# Swapping side chains on a minibinder for a PTS transporter subunit

The starting design was a 77-residue helical minibinder that rested its third and fourth helices against subunit IIA of a PTS lactose/cellobiose transporter from Lactobacillales.

Target: MEISKEEQMIMQIIMNSANAKGLIYEALNLSKKEDFEGAKMMLEEANDAINDAHTSQTAWLTAEASGESNGISALLVHAQDHLMTTMSEMNMITEMIALREEMSQIKRGVH

Starting binder: SREEEELARRTLELLRDPGLSPEEIARRIRELVEGYDPASPITRLALFFAQEVVKVKTPREKRRFAKKKRRAAEALL

Binder helix 3 lay along the target's N-terminus and first helix, with F48 against target I3, M11, Q12 and M15. Helix 4 continued from target I14 and M15 toward the acidic E26 and E45.

All structures and binding changes here were computed by a model, not measured. Each candidate was made from the best design so far and compared with it, and only predicted improvements were carried forward. Swaps always name binder residues.

## R30W, F48E and L76F

Binder R30 had bonded to target M1 and E2, F48 had covered the patch around target M11, and L76 had touched target I14. The swaps were predicted to leave a poorer binder than the starting design. The candidate found no reliable placement. Putting a charge against methionines was plausibly costly, though any of the three swaps could have contributed.

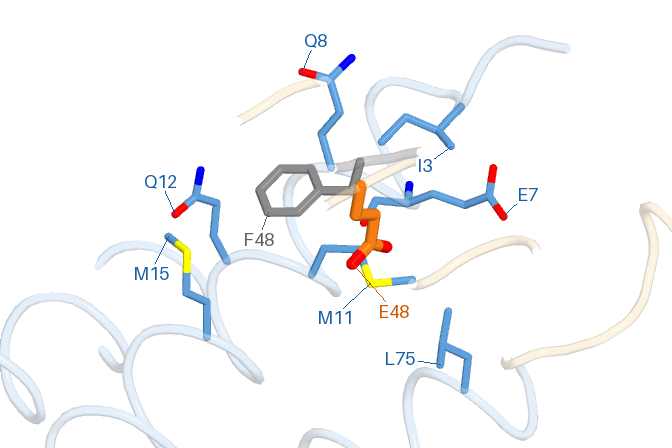
F48E overlaid on the earlier pose near target I3, M11 and M15, with the old side chain gray, the new one orange and target residues blue. Dashes in these pictures mark polar contacts in a single prediction; the text goes by what most predictions agree on, which may be fewer bonds.

## K62L, K69A and L76E

Binder K62 had no lasting contact, K69 lay against target M15, and L76 against target I14. Following these swaps, the modelled complex was far more stable, and the candidate became the best design so far.

L62 stayed off the target and A69 only grazed M15, but E76 hydrogen-bonded to target H78 and H82. Binder F65 also settled against target M15, and binder E52 bonded to target Q12. A carboxylate suits histidine partners, and removing a lysine may have made room around M15, but the swaps shared the credit.

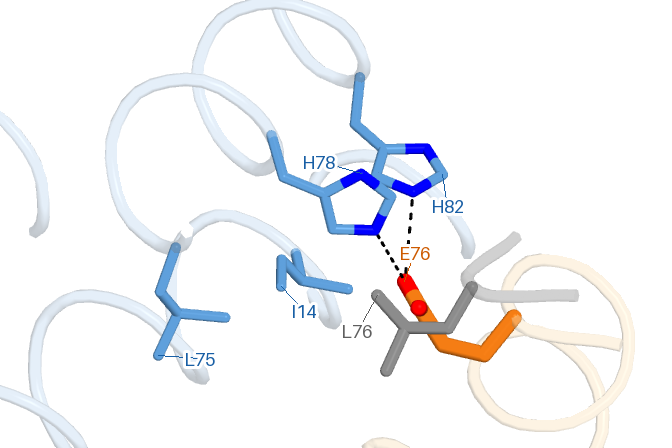
L76E beside target I14, L75, H78 and H82.

## E34V, R44E and F48Y

Binder E34 had grazed target M1, R44 had formed a salt bridge with target E7, and F48 had covered the M11 patch. With these swaps, the complex was expected to form less readily. V34 made no lasting contact, and Y48 kept most of the ring's packing. E44 placed a negative charge beside target E7, so repulsion probably contributed.

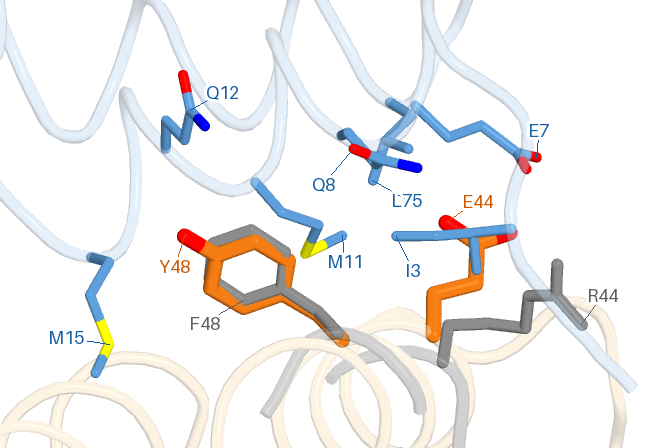
F48Y and R44E near target E7, M11 and M15.

## R44L, R71H and E76F

Binder R44 and R71 had formed salt bridges with target E7 and E26, while E76 had bonded to the two target histidines. With the swaps, predicted binding weakened. All three replacements packed against the target, F76 reaching M11, I14, L75 and H78, but those polar bonds vanished. Nonpolar contact apparently did not make up for them.

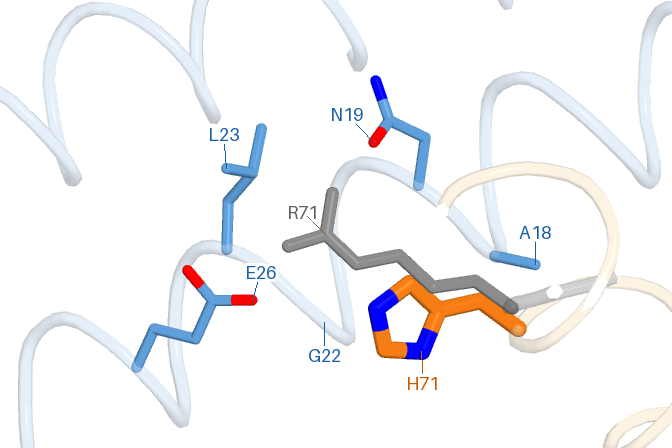
R71H near target A18, G22 and E26.

## R71N

Besides pairing with target E26, binder R71 had bonded to target N19 and lain across A18, G22 and L23. Against the best design so far, R71N was predicted to leave binding about unchanged, and it was not kept. N71 touched only target N19, while binder T43 gained contact with target M1. The arginine's many contacts evidently mattered less than they appeared to.

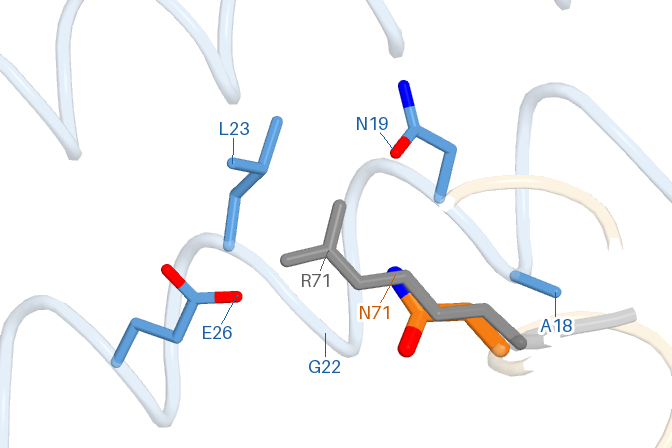
R71N near target N19 and E26.

## E52S, F65L and A69N

Binder E52 had bonded to target Q12, F65 had packed against target M15, and A69 had grazed that methionine. Following the swaps, the predicted complex was far less stable, with no dependable binding position. Disturbed packing around M15 was one possible cause.

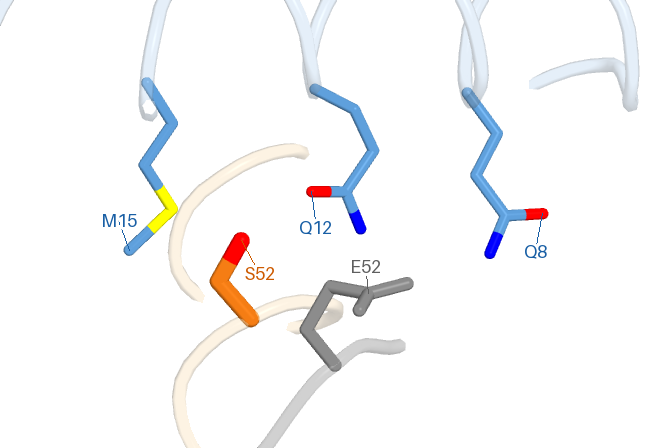
E52S overlaid on the earlier pose near target Q8, Q12 and M15.

## P41I

Binder P41, on helix 3, had only brushed target M11. With P41I, the complex was expected to form more readily, and this became the best design so far. I41 reached target L75 and H78. The branched hydrophobic side chain probably covered surface that proline's compact ring could not reach.

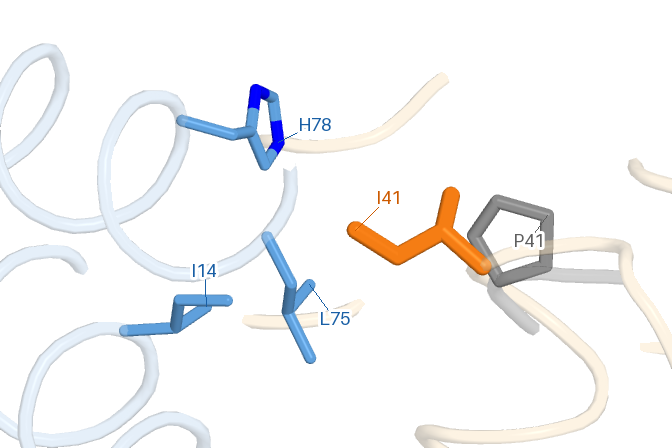
P41I beside target I14, L75 and H78.

## L45H, K68M and R71E

Binder L45 had brushed target M11, K68 had lain on target M15 and N19, and R71 had paired with target E26. With the swaps, predicted binding weakened sharply.

H45 packed against target M11 and I14, and M68 kept the lysine's contacts. E71 sat close to the like-charged target E26. Since neutral asparagine had been tolerated there, repulsion was a likelier problem than the lost salt bridge, though the polar H45 may also have hurt.

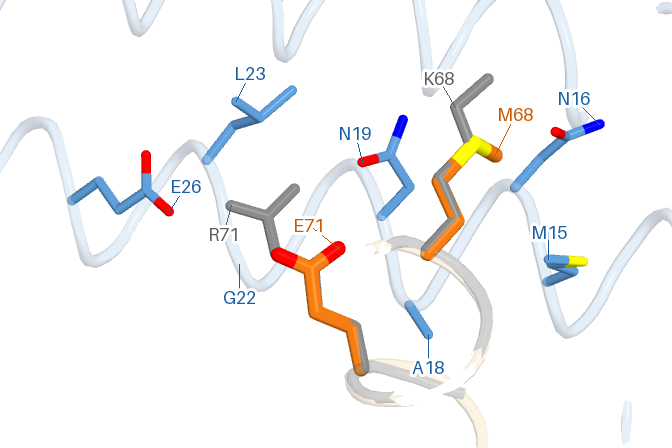
R71E and K68M near target M15, N19 and E26.

## E76F

Binder E76 had packed against and hydrogen-bonded to target H78 and H82. Alone, E76F was predicted to leave a far poorer binder, and no trustworthy pose emerged. Phenylalanine cannot replace those hydrogen bonds, which suggested that the histidine pairing was a major anchor.

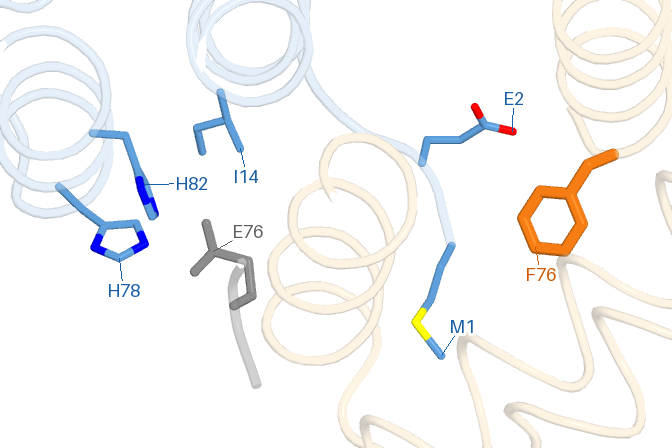
E76F overlaid on the earlier pose near target I14, H78 and H82.

## E52N, K57R and K67R

Binder E52 had bonded to target Q12, K57 sat in a loop without lasting contact, and K67 had grazed target E26. Following the swaps, the modelled complex was more stable, making this the best design so far.

N52 bonded to target Q8 instead, and binder Q51 gained a bond to the backbone of target I3. Neither new arginine engaged the target consistently. The rearranged hydrogen bonds may explain the gain, but no swap was tested alone.

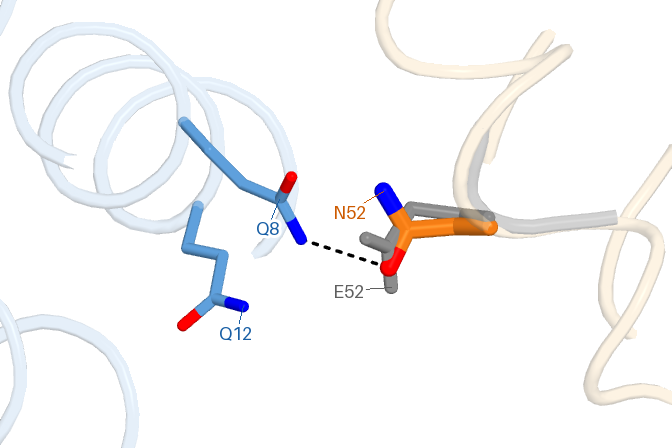
E52N beside target Q8 and Q12.

## A72Q

Binder A72, on helix 4, had packed against target M15. With A72Q, the complex was expected to form far less readily, and its arrangement became uncertain. The longer, polar glutamine probably did not fit where a methyl group had allowed close approach.

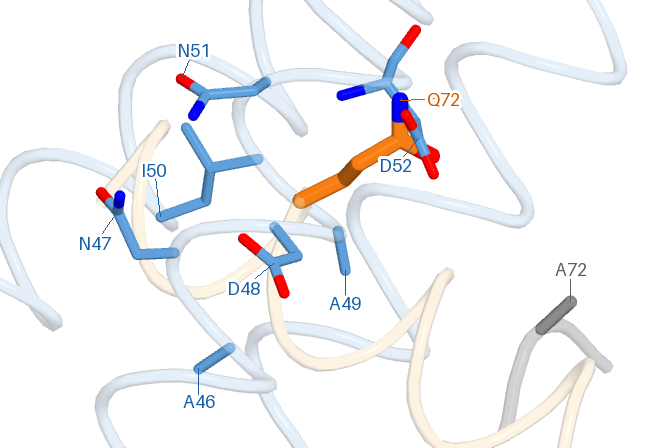
A72Q overlaid on the earlier pose, with target A46 through D52 drawn.

## I41M, F48M and R71Q

Binder I41 had touched target H78, F48 had spanned target I3, Q8, M11, Q12 and M15, and R71 had paired with target E26. With the swaps, predicted binding weakened greatly. M41 broadened its contacts, but M48 lost target Q12, Q71 made no salt bridge, and binder F65 left target M15. A flexible methionine may have filled the central patch less well than a flat ring.

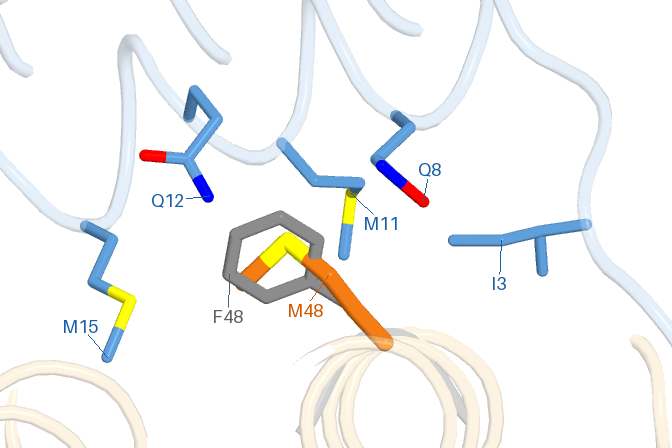
F48M near target I3, M11 and M15.

## I41S, F48T and E76S

Binder I41 and E76 had met the target's histidine patch, while F48 had covered its M11 patch. These swaps were predicted to leave a far poorer binder. S41 and S76 scarcely reached the target, and T48 touched only target M11. The short side chains seemingly left both patches undercovered.

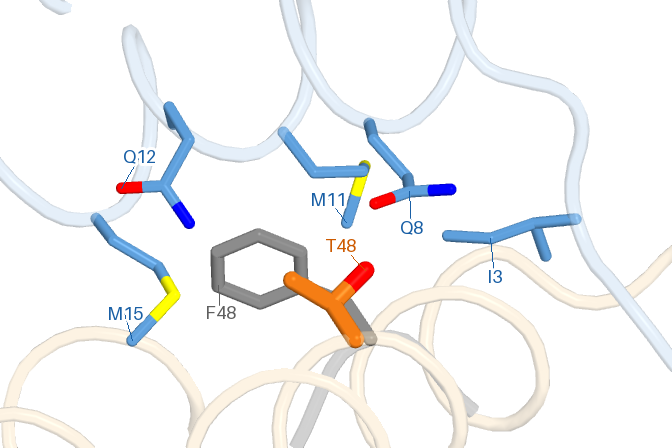
F48T near target I3, M11 and M15.

## R44W, Q51R and E76D

Binder R44 had paired with target E7, Q51 had bonded to target I3 and Q8, and E76 had held the target histidines. Following the swaps, the predicted complex was far less stable and had no well-defined pose. Aspartate kept the charge but may have been too short; the other two swaps prevented a firm conclusion.

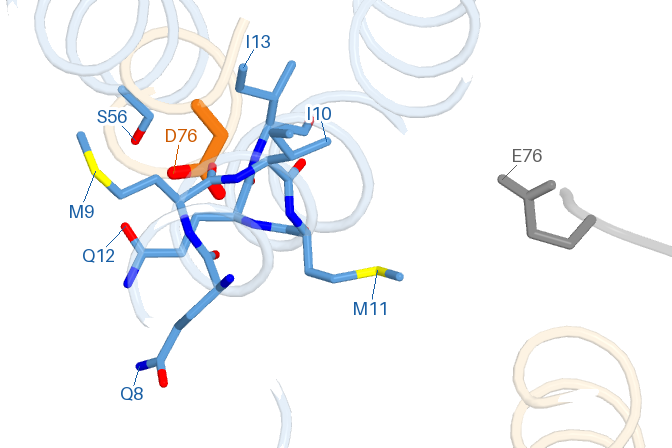
E76D overlaid on the earlier pose, with target Q8 through I13 and S56 drawn.

## R44Q

Binder R44 had packed against target M11 as well as pairing with target E7. With R44Q alone, the complex was expected to form far less readily, and the binder could not be placed reliably. Glutamine is shorter and uncharged, so both reach and charge may have mattered.

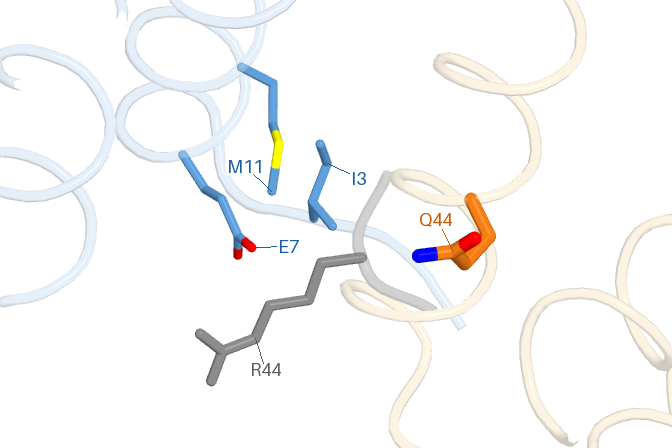
R44Q overlaid on the earlier pose near target I3, E7 and M11.

## I41P, L47I and E76L

Binder I41 had touched target H78, L47 had rested on target M1 and I3, and E76 had bonded to both target histidines. With the swaps, predicted binding weakened. I47 kept its partners and added target E2, but P41 and L76, both starting residues, no longer reached the histidines. That loss was the likely cause.

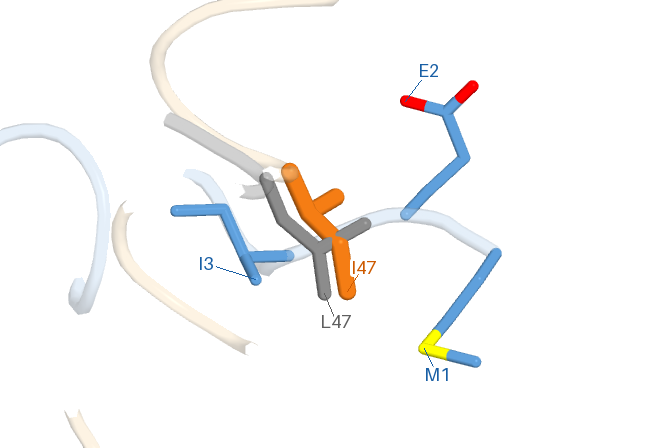
L47I beside target M1, E2 and I3.

## F65L

Binder F65 had packed against target M15. Against the best design so far, F65L was predicted to leave a far poorer binder, with no convincing pose. Leucine is also hydrophobic, so the ring's size or shape probably mattered. This swap might also explain the earlier loss with E52S and A69N.

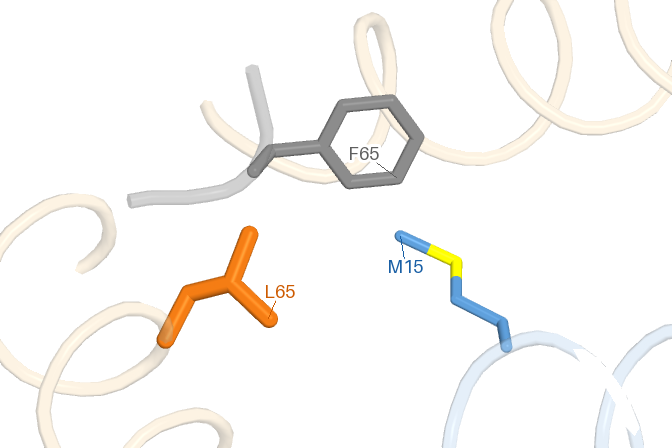
F65L overlaid on the earlier pose beside target M15.

## R44K, F48Q and A69I

Binder R44 had paired with target E7, F48 had covered the central patch, and A69 had grazed target M15. Following the swaps, the modelled complex was far less stable.

K44 preserved the salt bridge and I69 packed against M15. Q48 bonded to the backbone of target Q8 but lost target Q12 and M15. Losing the ring, or crowding at position 69, may have outweighed the new contacts.

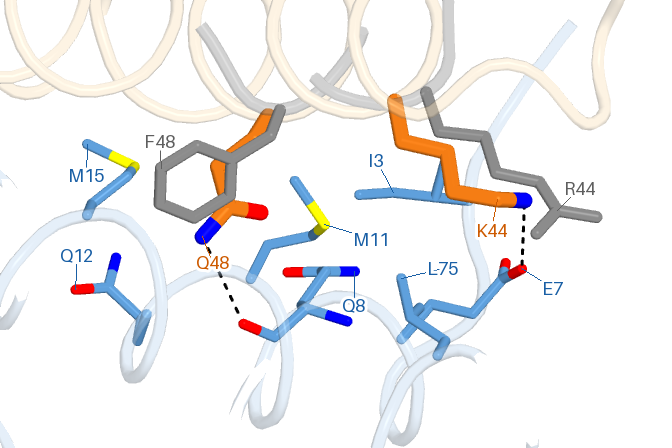
F48Q and R44K near target E7, Q8, M11 and M15.

## R44H, N52E and E76D

Binder R44 had paired with target E7, N52 had bonded to target Q8, and E76 to target H78 and H82. With these swaps, the complex was expected to form far less readily, and no settled pose appeared. Shortening the side chains at positions 44 and 76 may have broken two anchors at once.

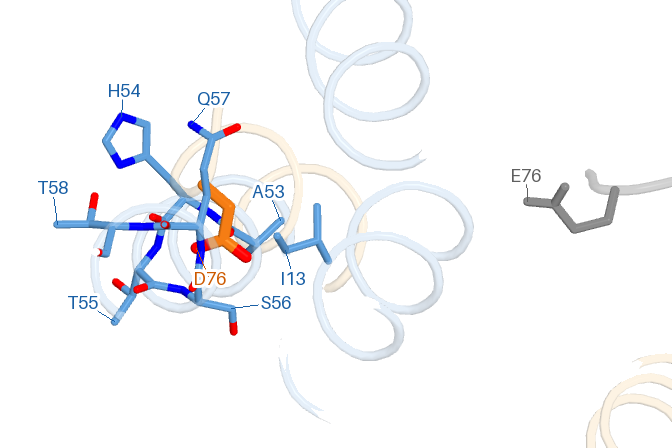
E76D overlaid on the earlier pose, with target I13 and A53 through T58 drawn.

## What the target wants from a binder

The best design overall carried P41I, E52N, K57R, K62L, K67R, K69A and L76E. It had a confidently modelled interface and was predicted to bind far better than the starting design.

Final binder: SREEEELARRTLELLRDPGLSPEEIARRIRELVEGYDPASIITRLALFFAQNVVKVRTPRELRRFARKARRAAEAEL

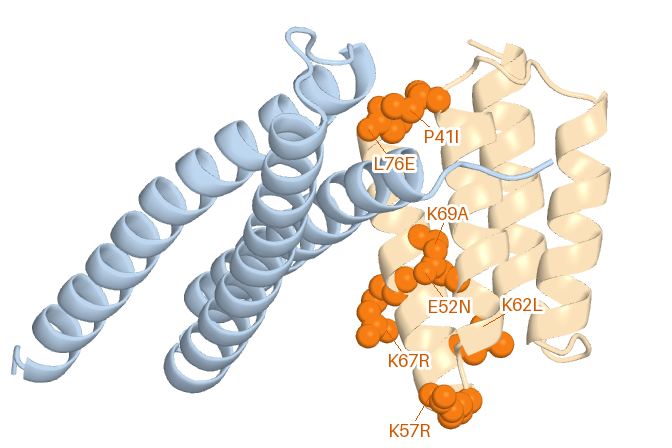
The final complex, with the target pale blue, the binder pale orange and side chains that differ from the start as orange spheres.

The predictions favored close nonpolar packing around target M11 and M15: phenylalanine at binder position 65, a small alanine at 72, and probably phenylalanine at 48, which was only ever changed alongside other residues. They also favored two charged anchors, binder R44 against target E7 and binder E76 against target H78 and H82, with hydrophobic I41 on the binder also reaching H78. Binder Q51 and N52 supplied hydrogen bonds near target Q8, although their separate value was untested, and binder position 71 tolerated neutral asparagine.

The predictions argued against acidic side chains facing target E7 or E26, extra bulk at binder position 72, smaller replacements for the two rings, and trading the histidine bonds for hydrophobic contact.